# Fitting a nanobody to a metal-binding protein

A surface of exposed backbone and positive charge poses an awkward chemical problem. Backbone groups need hydrogen-bond partners at just the right distance and angle, while lysine and arginine combine charged tips with long, greasy stems. This site, on a metal-binding protein from Bacteroidota, presented both across its strands and neighbouring helices.

A script edited a nanobody against the site, and each variant was compared with the best design so far, called the reference. All structures and binding changes described here were predicted by computer, not observed in an experiment.

Target sequence: MKKLPKLGCACEKQDLIESEYRTSNVGIDFTGGRNAEVSIIQCKLCQRIWLKYLVENESLTKSWRWYKGIIAKKEVAGMRPEDAVEHLENLDWYIFGGSYFESTGTFGQGKLNVDL

Starting nanobody: QVQLVESGGALVQPGGSLRLSCAASGRTFSEYNMRWYRQAPGKEREWVAYINAGSDLILYEDSVKGRFTISRDDARNTVYLQMNSLKPEDTAVYYCAARGPGGRGTLDYWGQGTQVTVSS

A model of the two together, with the target as the first chain:
Amino acid sequence: MKKLPKLGCACEKQDLIESEYRTSNVGIDFTGGRNAEVSIIQCKLCQRIWLKYLVENESLTKSWRWYKGIIAKKEVAGMRPEDAVEHLENLDWYIFGGSYFESTGTFGQGKLNVDL
Amino acid sequence: QVQLVESGGALVQPGGSLRLSCAASGRTFSEYNMRWYRQAPGKEREWVAYINAGSDLILYEDSVKGRFTISRDDARNTVYLQMNSLKPEDTAVYYCAARGPGGRGTLDYWGQGTQVTVSS
């Protein structure tokens, strides 16, 4: 049974505004015709490092989805945009939200809904 | 295409210091996340340090944290690794690596390496 995280930093409940993170641009994931933005972000409050995946379908309204999951610092240097979905899907948990889900932060696990 | 050239490797005694440099070619160096790796004889290459394009996200492998400092000078297209309190286990070929933003087909660029030897 997968263990949910304990109550902690606000970044574990929602996606904070951009200024609350230190950000490394990983690149764009073009898999399946997506133009998903992939970044490594470190919360300035708790120092946790996240892999963030941000995707939309420009043909649809309310199609923005973001996913945010933990990444170890030694994995950061080798992360490629096309590997981000697999990384997130293999985590015990991640956080997601966006207009598509009408959510500012929801715990999830398993398959990401990145193709619309 | 980006080319990376490391320099500064030398033979030093334990407790000594070295500063490695990695000169990069290309006008887009400031957009790249930069890395140092090292490879000791008979071992796999391992990550040592990371600095993002904005120089505000900096990470170190645990065994070098507090002793090594990564920095960059975007005006000179150069990344540095200051190595203090060197130990024999730091002996390795040190490689600089760059990855720019992009998707599938984004290439890692590697330097040729510079030898660091820590011995009495």

Residues are numbered sequentially along each chain, without an antibody numbering scheme. The binder's three variable loops are CDR1, CDR2 and CDR3.

## 1. Position 33

The first edit was N to T at position 33 in CDR1, where asparagine hydrogen-bonded to the backbone of target N25. It was predicted to improve binding, and the variant became the reference.

Threonine only grazed target S24 and N25. Binder Y50 gained packing against S24, while binder R99 lost contacts with target G78 and R80. The smaller reach of threonine may have let Y50 settle, but the contacts offered no clear explanation.

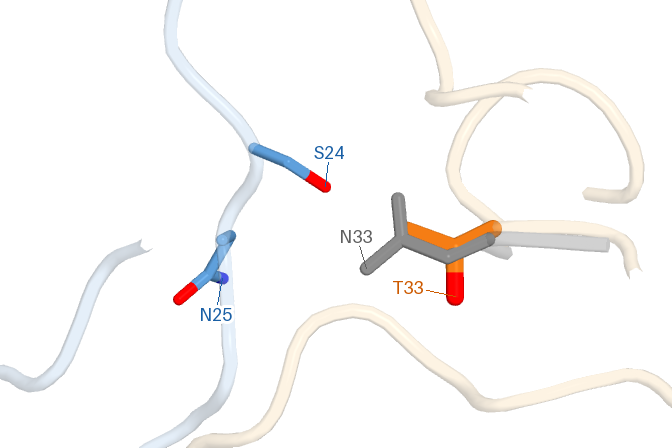
N to T at position 33, with the old side chain gray, the new one orange, and target S24 and N25 blue. Throughout, dashed lines are the polar contacts of just the one model drawn; the text goes by what most predictions agree on, which may be fewer bonds.

## 2. Positions 35, 52 and 56

This variant combined R to Y at position 35 in CDR1 with N to S at position 52 and D to W at position 56 in CDR2. R35 and N52 had hydrogen-bonded to the target backbone at A77 and T23, respectively, and D56 had rested against target R22. The combination was predicted to be strongly deleterious.

Both hydrogen bonds disappeared. Tryptophan spread over target R22, T23, S24 and Q42, bonding to the T23 backbone itself, and the pose shifted, with framework W47 leaving target K73 and K74. The new rings may have displaced the binder, though no edit was isolated.

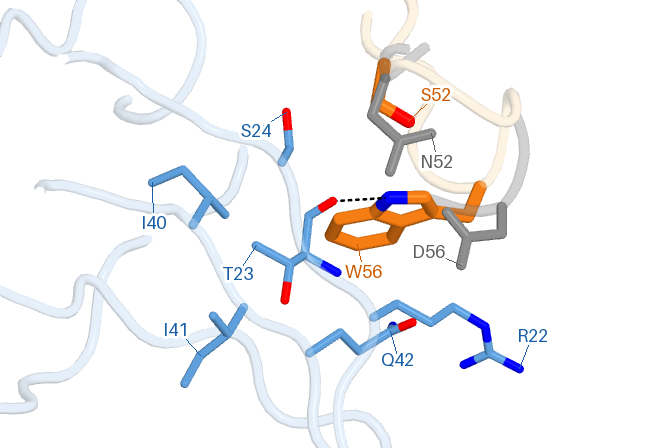
D to W at position 56 and N to S at position 52, with target R22, T23, S24 and Q42.

## 3. Position 105

In CDR3, G to V at position 105 replaced a glycine that brushed target F30. The edit was predicted to be neutral and was not kept.

Valine found no lasting partner. Binder T106 and D108 lost a hydrogen bond and a salt bridge to target R80, suggesting that these links contributed little here.

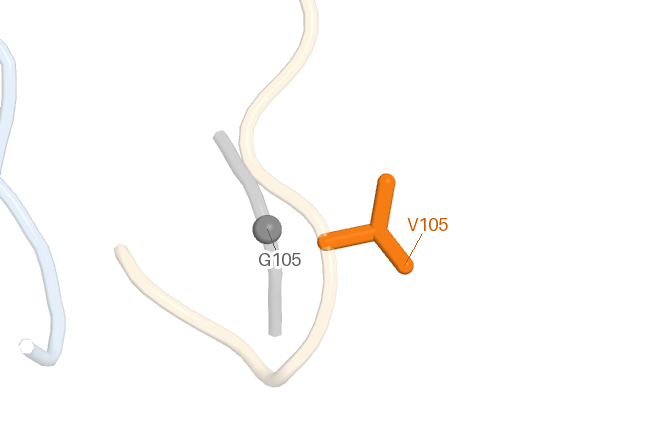
G to V at position 105, with no target residue near enough to draw.

## 4. Positions 52, 56, 104 and 105

The edits were N to L at position 52, D to Q at position 56, R to M at position 104 and G to H at position 105. The old CDR2 pair had contacted target R22 through S24, while the CDR3 pair had skimmed target F30. Together they were predicted to impair binding severely.

No reliable binding pose emerged. Leucine's side chain cannot replace asparagine's hydrogen bond, which is one possible cause among several.

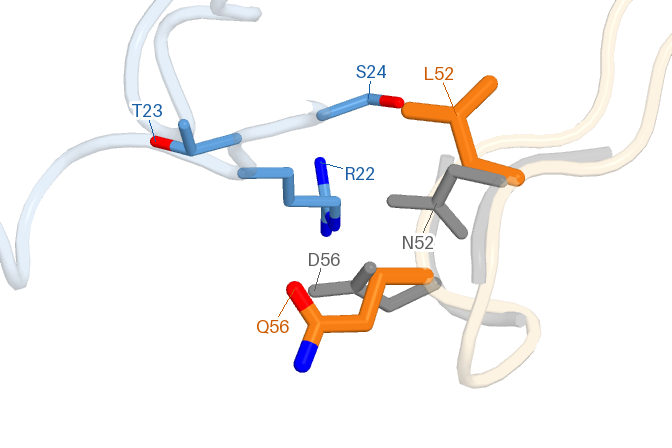
N to L at position 52 and D to Q at position 56, beside target R22, T23 and S24.

## 5. Positions 52, 99, 103 and 106

Here N to F at position 52 came with R to K at position 99, G to P at position 103 and T to N at position 106. N52, R99 and T106 had hydrogen-bonded to target T23, M79 and R80, respectively, and G103 had grazed target I28 and F30. The set was predicted to be highly deleterious.

The binder could not be placed with confidence. Phenylalanine may have crowded the target strand, although the CDR3 edits could also have contributed.

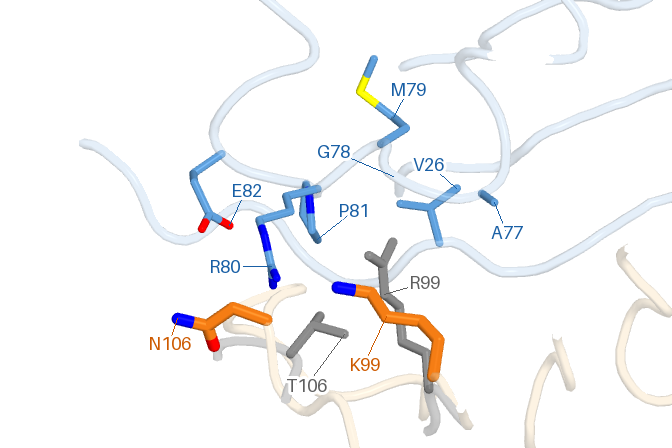
R to K at position 99 and T to N at position 106, overlaid on the reference pose near target M79, R80 and P81.

## 6. Positions 33, 52, 57 and 105

This variant carried T to S at position 33, N to P at position 52, L to M at position 57 and G to N at position 105. N52 had bonded to target T23 and L57 had lain against target R22 and Q42, while the other two made only glancing contacts. The edits were predicted to impair binding.

Methionine reached further across the strands, including target I40 and I41. Proline, which cannot donate a hydrogen bond, lost the T23 link, and binder S33 and N105 had no stable partners. Broader packing apparently did not cover the losses.

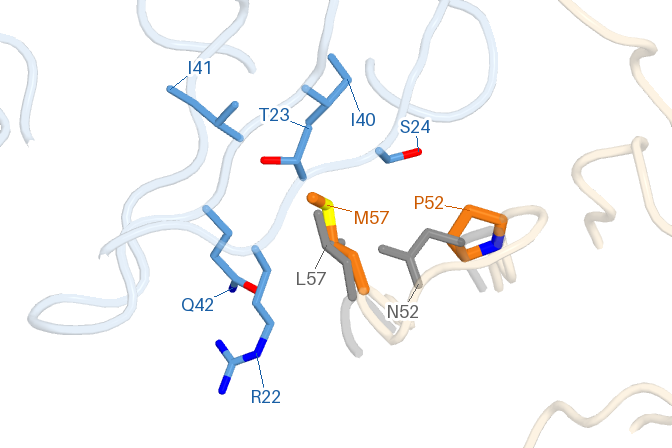
L to M at position 57 and N to P at position 52, with target R22 to S24 and I40 to Q42.

## 7. Position 56

D to G at position 56 removed a side chain from a residue that both packed against target R22 and bonded to it through its own backbone. This was predicted to be deleterious.

Glycine kept only a faint contact with R22, and neighbouring binder L57 traded R22 for target I40. Aspartate may have suited the positive surroundings, or glycine may have left CDR2 too flexible.

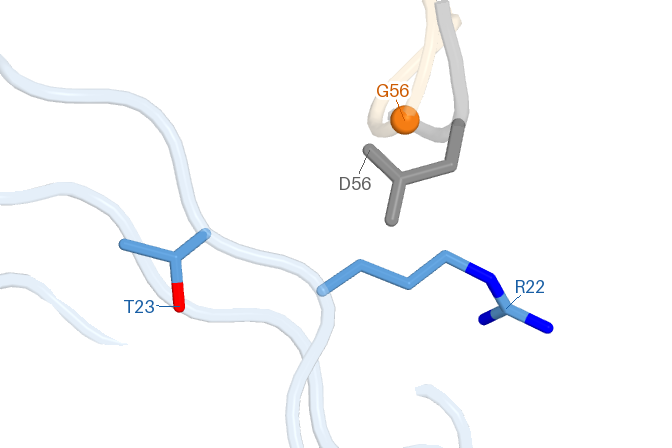
D to G at position 56, next to target R22 and T23.

## 8. Positions 52, 57 and 103

N to F at position 52, L to M at position 57 and G to P at position 103 were made together. The old residues had, in order, bonded to target T23, leaned on R22 and Q42, and brushed I28 and F30. The trio was predicted to impair binding greatly.

There was no dependable pose to inspect. Variant 6 had kept one with M57, so suspicion fell more on the phenylalanine or the rigid proline.

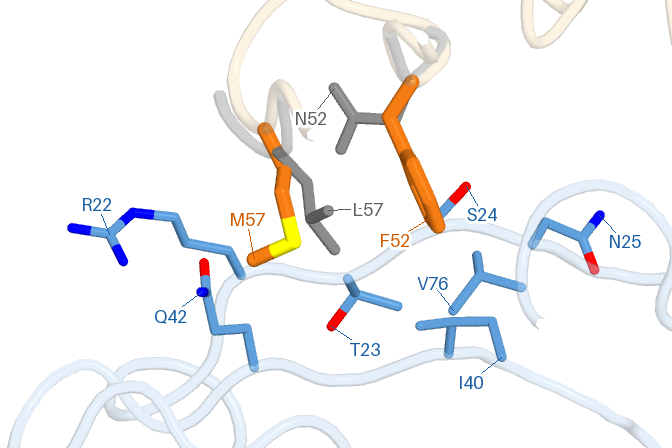
L to M at position 57 and N to F at position 52, overlaid on the reference pose near target R22, T23, S24 and Q42.

## 9. Position 103

G to Y at position 103 put a ring where glycine had lightly touched target I28 and F30. It was predicted to leave binding about the same, so the reference stood.

Tyrosine packed against I28. That nonpolar contact was perhaps too peripheral to matter, or was offset by the loss of glycine's backbone freedom.

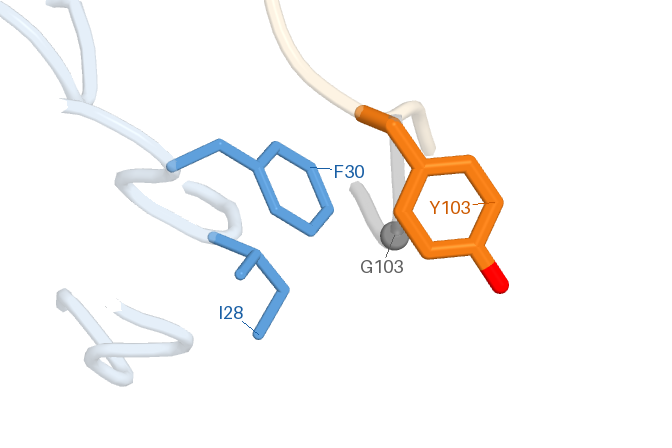
G to Y at position 103, with target I28 and F30.

## 10. Position 52

The sole edit was N to I at position 52, where asparagine bonded to the backbone of target T23 and sat against S24. It was predicted to be severely deleterious.

This edit alone left the binder without a credible pose. Isoleucine is branched and nonpolar, so it probably fitted poorly against a backbone that needed a compact polar partner. A similar mismatch could explain the variants with leucine or phenylalanine here.

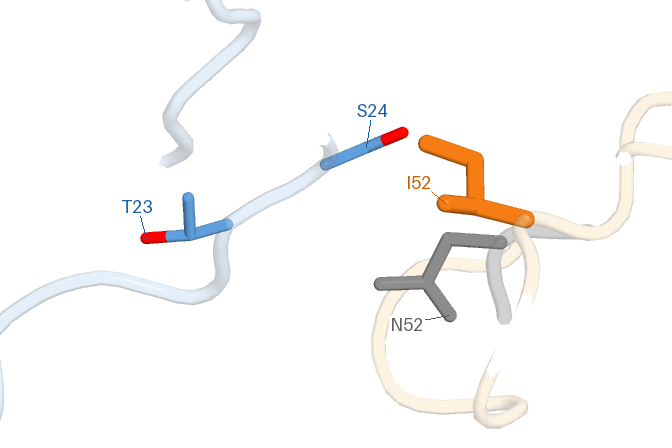
N to I at position 52, beside target T23 and S24.

## 11. Positions 52, 99 and 108

Next came N to F at position 52, R to K at position 99 and D to Y at position 108. N52 and R99 had bonded to the backbone of target T23 and M79, and D108 had formed a salt bridge with target R80. These edits were predicted to impair binding sharply.

The binder's placement was again uncertain. Variant 3 had lost the same salt bridge without evident cost, making position 52 a likelier cause than the missing charge.

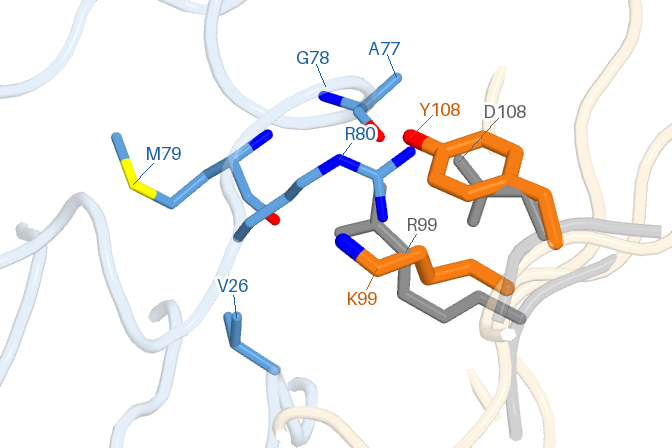
R to K at position 99 and D to Y at position 108, overlaid on the reference pose near target A77 to R80.

## 12. Positions 33, 52 and 106

T to D at position 33 joined N to F at position 52 and T to N at position 106. T33 had skimmed target S24 and N25, N52 had bonded to target T23, and the T106 backbone had bonded to target R80. The result was predicted to be strongly deleterious.

Like every variant containing F52, this one lacked a trustworthy pose, leaving the effects of its other edits unreadable.

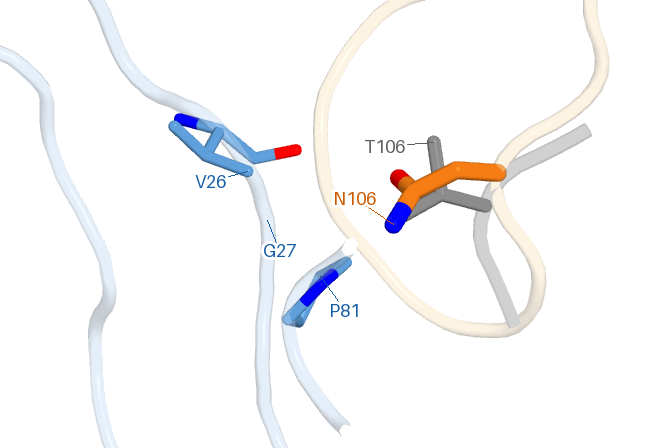
T to N at position 106, with target V26, G27 and P81.

## 13. Positions 28, 106 and 107

The edits were T to G at position 28 in CDR1, T to N at position 106 and L to P at position 107. Of the old residues, only T106 had a steady contact, its backbone bond to target R80. The combination was predicted to be beneficial, and all three edits entered the reference.

N106 preserved that bond, P107 grazed R80, and binder G28 made no lasting contact. Binder R99 gained packing against target G78 and R80 and a bond to the G78 backbone. Proline may have steadied CDR3 in a useful shape, but the credit belonged to the group.

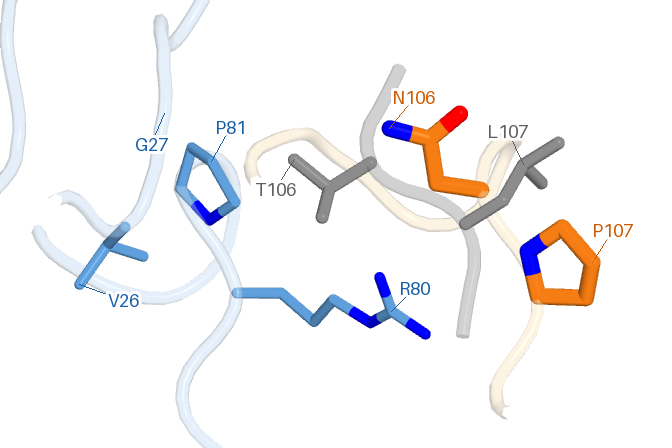
T to N at position 106 and L to P at position 107, near target V26, G27, R80 and P81.

## 14. Position 104

R to G at position 104 removed an arginine that, in the new reference, lay against target R80 and E82 and formed salt bridges with E82 and D83. The edit was predicted to impair binding.

Glycine merely brushed target I28 and F30, and binder R99 lost its bonds to target A77 and G78. The charge pairing had probably helped to hold this version of CDR3 in place.

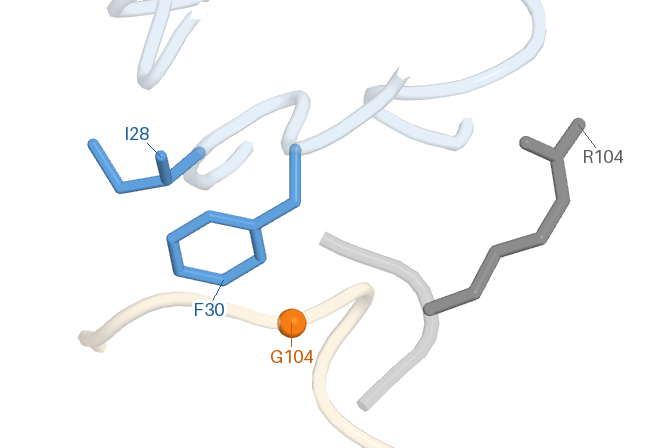
R to G at position 104, with the old binder overlaid on the new pose near target I28 and F30.

## 15. Positions 35, 52, 99 and 104

This variant combined R to Q at position 35, N to H at position 52, R to W at position 99 and R to Y at position 104. The first three residues had bonded to the target backbone at T23 or along A77 to M79, and R104 had paired with target E82 and D83. The set was predicted to be highly deleterious.

No convincing pose remained. Disturbing backbone partners on both sides of the site while removing salt bridges was plausibly too much, though individual costs were unresolved.

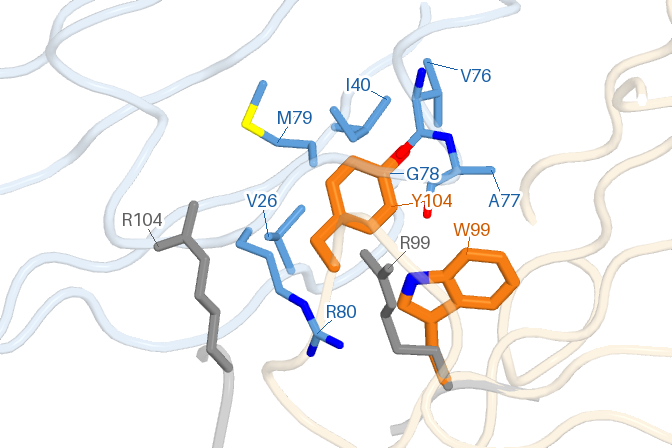
R to Y at position 104 and R to W at position 99, overlaid on the reference pose near target V26 and V76 to R80.

## 16. Positions 52, 101, 102 and 107

N to S at position 52 accompanied P to L at position 101, G to D at position 102 and P to M at position 107. On the target, N52 had bonded to T23, P101 had rested on N25, the G102 backbone had bonded to V26 and R80, and P107 had grazed R80. The variant was predicted to improve binding and became the reference.

Serine kept the T23 bond, unlike in the shifted pose of variant 2, and leucine packed against target I28 and F30. D102 and M107 had no steady partners. Binder T33 and Y37 gained hydrogen bonds to target S24 and A77, respectively. Covering the nonpolar patch while retaining a small polar residue at 52 may explain the gain, though neither edit was tested alone.

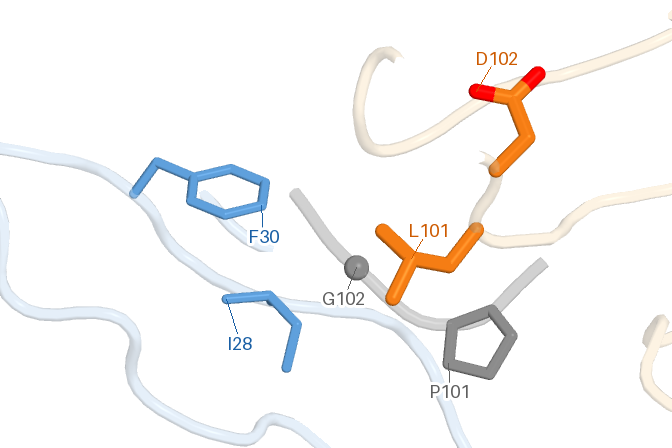
P to L at position 101 and G to D at position 102, with the old binder overlaid on the new pose near target I28 and F30.

## 17. Position 106

N to Q at position 106 lengthened a side chain that now bonded to the backbone of target I28 and packed against P81. The edit was predicted to be deleterious.

Glutamine still touched P81 but bonded to target V26 instead. Binder L101 lost its packing on I28, and the new bonds from T33 and Y37 vanished. One extra carbon seemed enough to misalign the surrounding contacts.

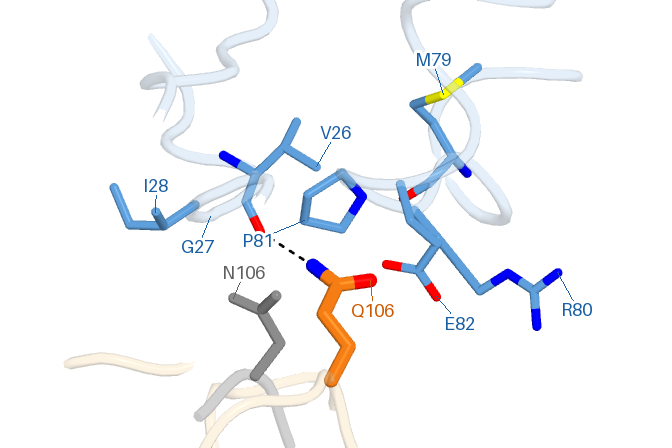
N to Q at position 106, with target V26, I28 and P81.

## What the target wants

Variant 16 was the best overall and was predicted to bind far better than the start. It carried G28, T33, S52, L101, D102, N106 and M107.

Final nanobody: QVQLVESGGALVQPGGSLRLSCAASGRGFSEYTMRWYRQAPGKEREWVAYISAGSDLILYEDSVKGRFTISRDDARNTVYLQMNSLKPEDTAVYYCAARGLDGRGNMDYWGQGTQVTVSS

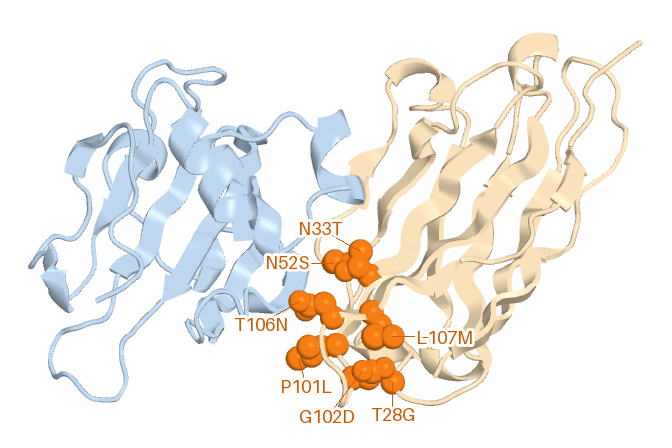
The final complex, with the target pale blue, the binder pale orange, and side chains that differ from the start as orange spheres.

The predictions favored well-fitted polar partners for the target's backbone: serine or asparagine at binder position 52 for T23, and asparagine at 106 for I28. They also favored aspartate over glycine at 56, beside target R22. In the best design, threonine at 33 bonded to target S24, leucine at 57 lay across the strands, and leucine at 101 covered target I28 and F30.

On the helical side, binder R35, Y37 and R99 bonded to the backbone around target A77. Binder W47, Y50 and L59 supplied aromatic and nonpolar packing, and D62 paired with target K73. None of these was edited alone, so their individual importance remained an inference.

Above all, the predictions argued against bulky or nonpolar side chains at position 52. They also disfavored lengthening 106 to glutamine and trimming 104 to glycine while its arginine reached the target's acidic patch. Compact, accurately placed hydrogen-bonding groups appeared to matter more than extra contact area.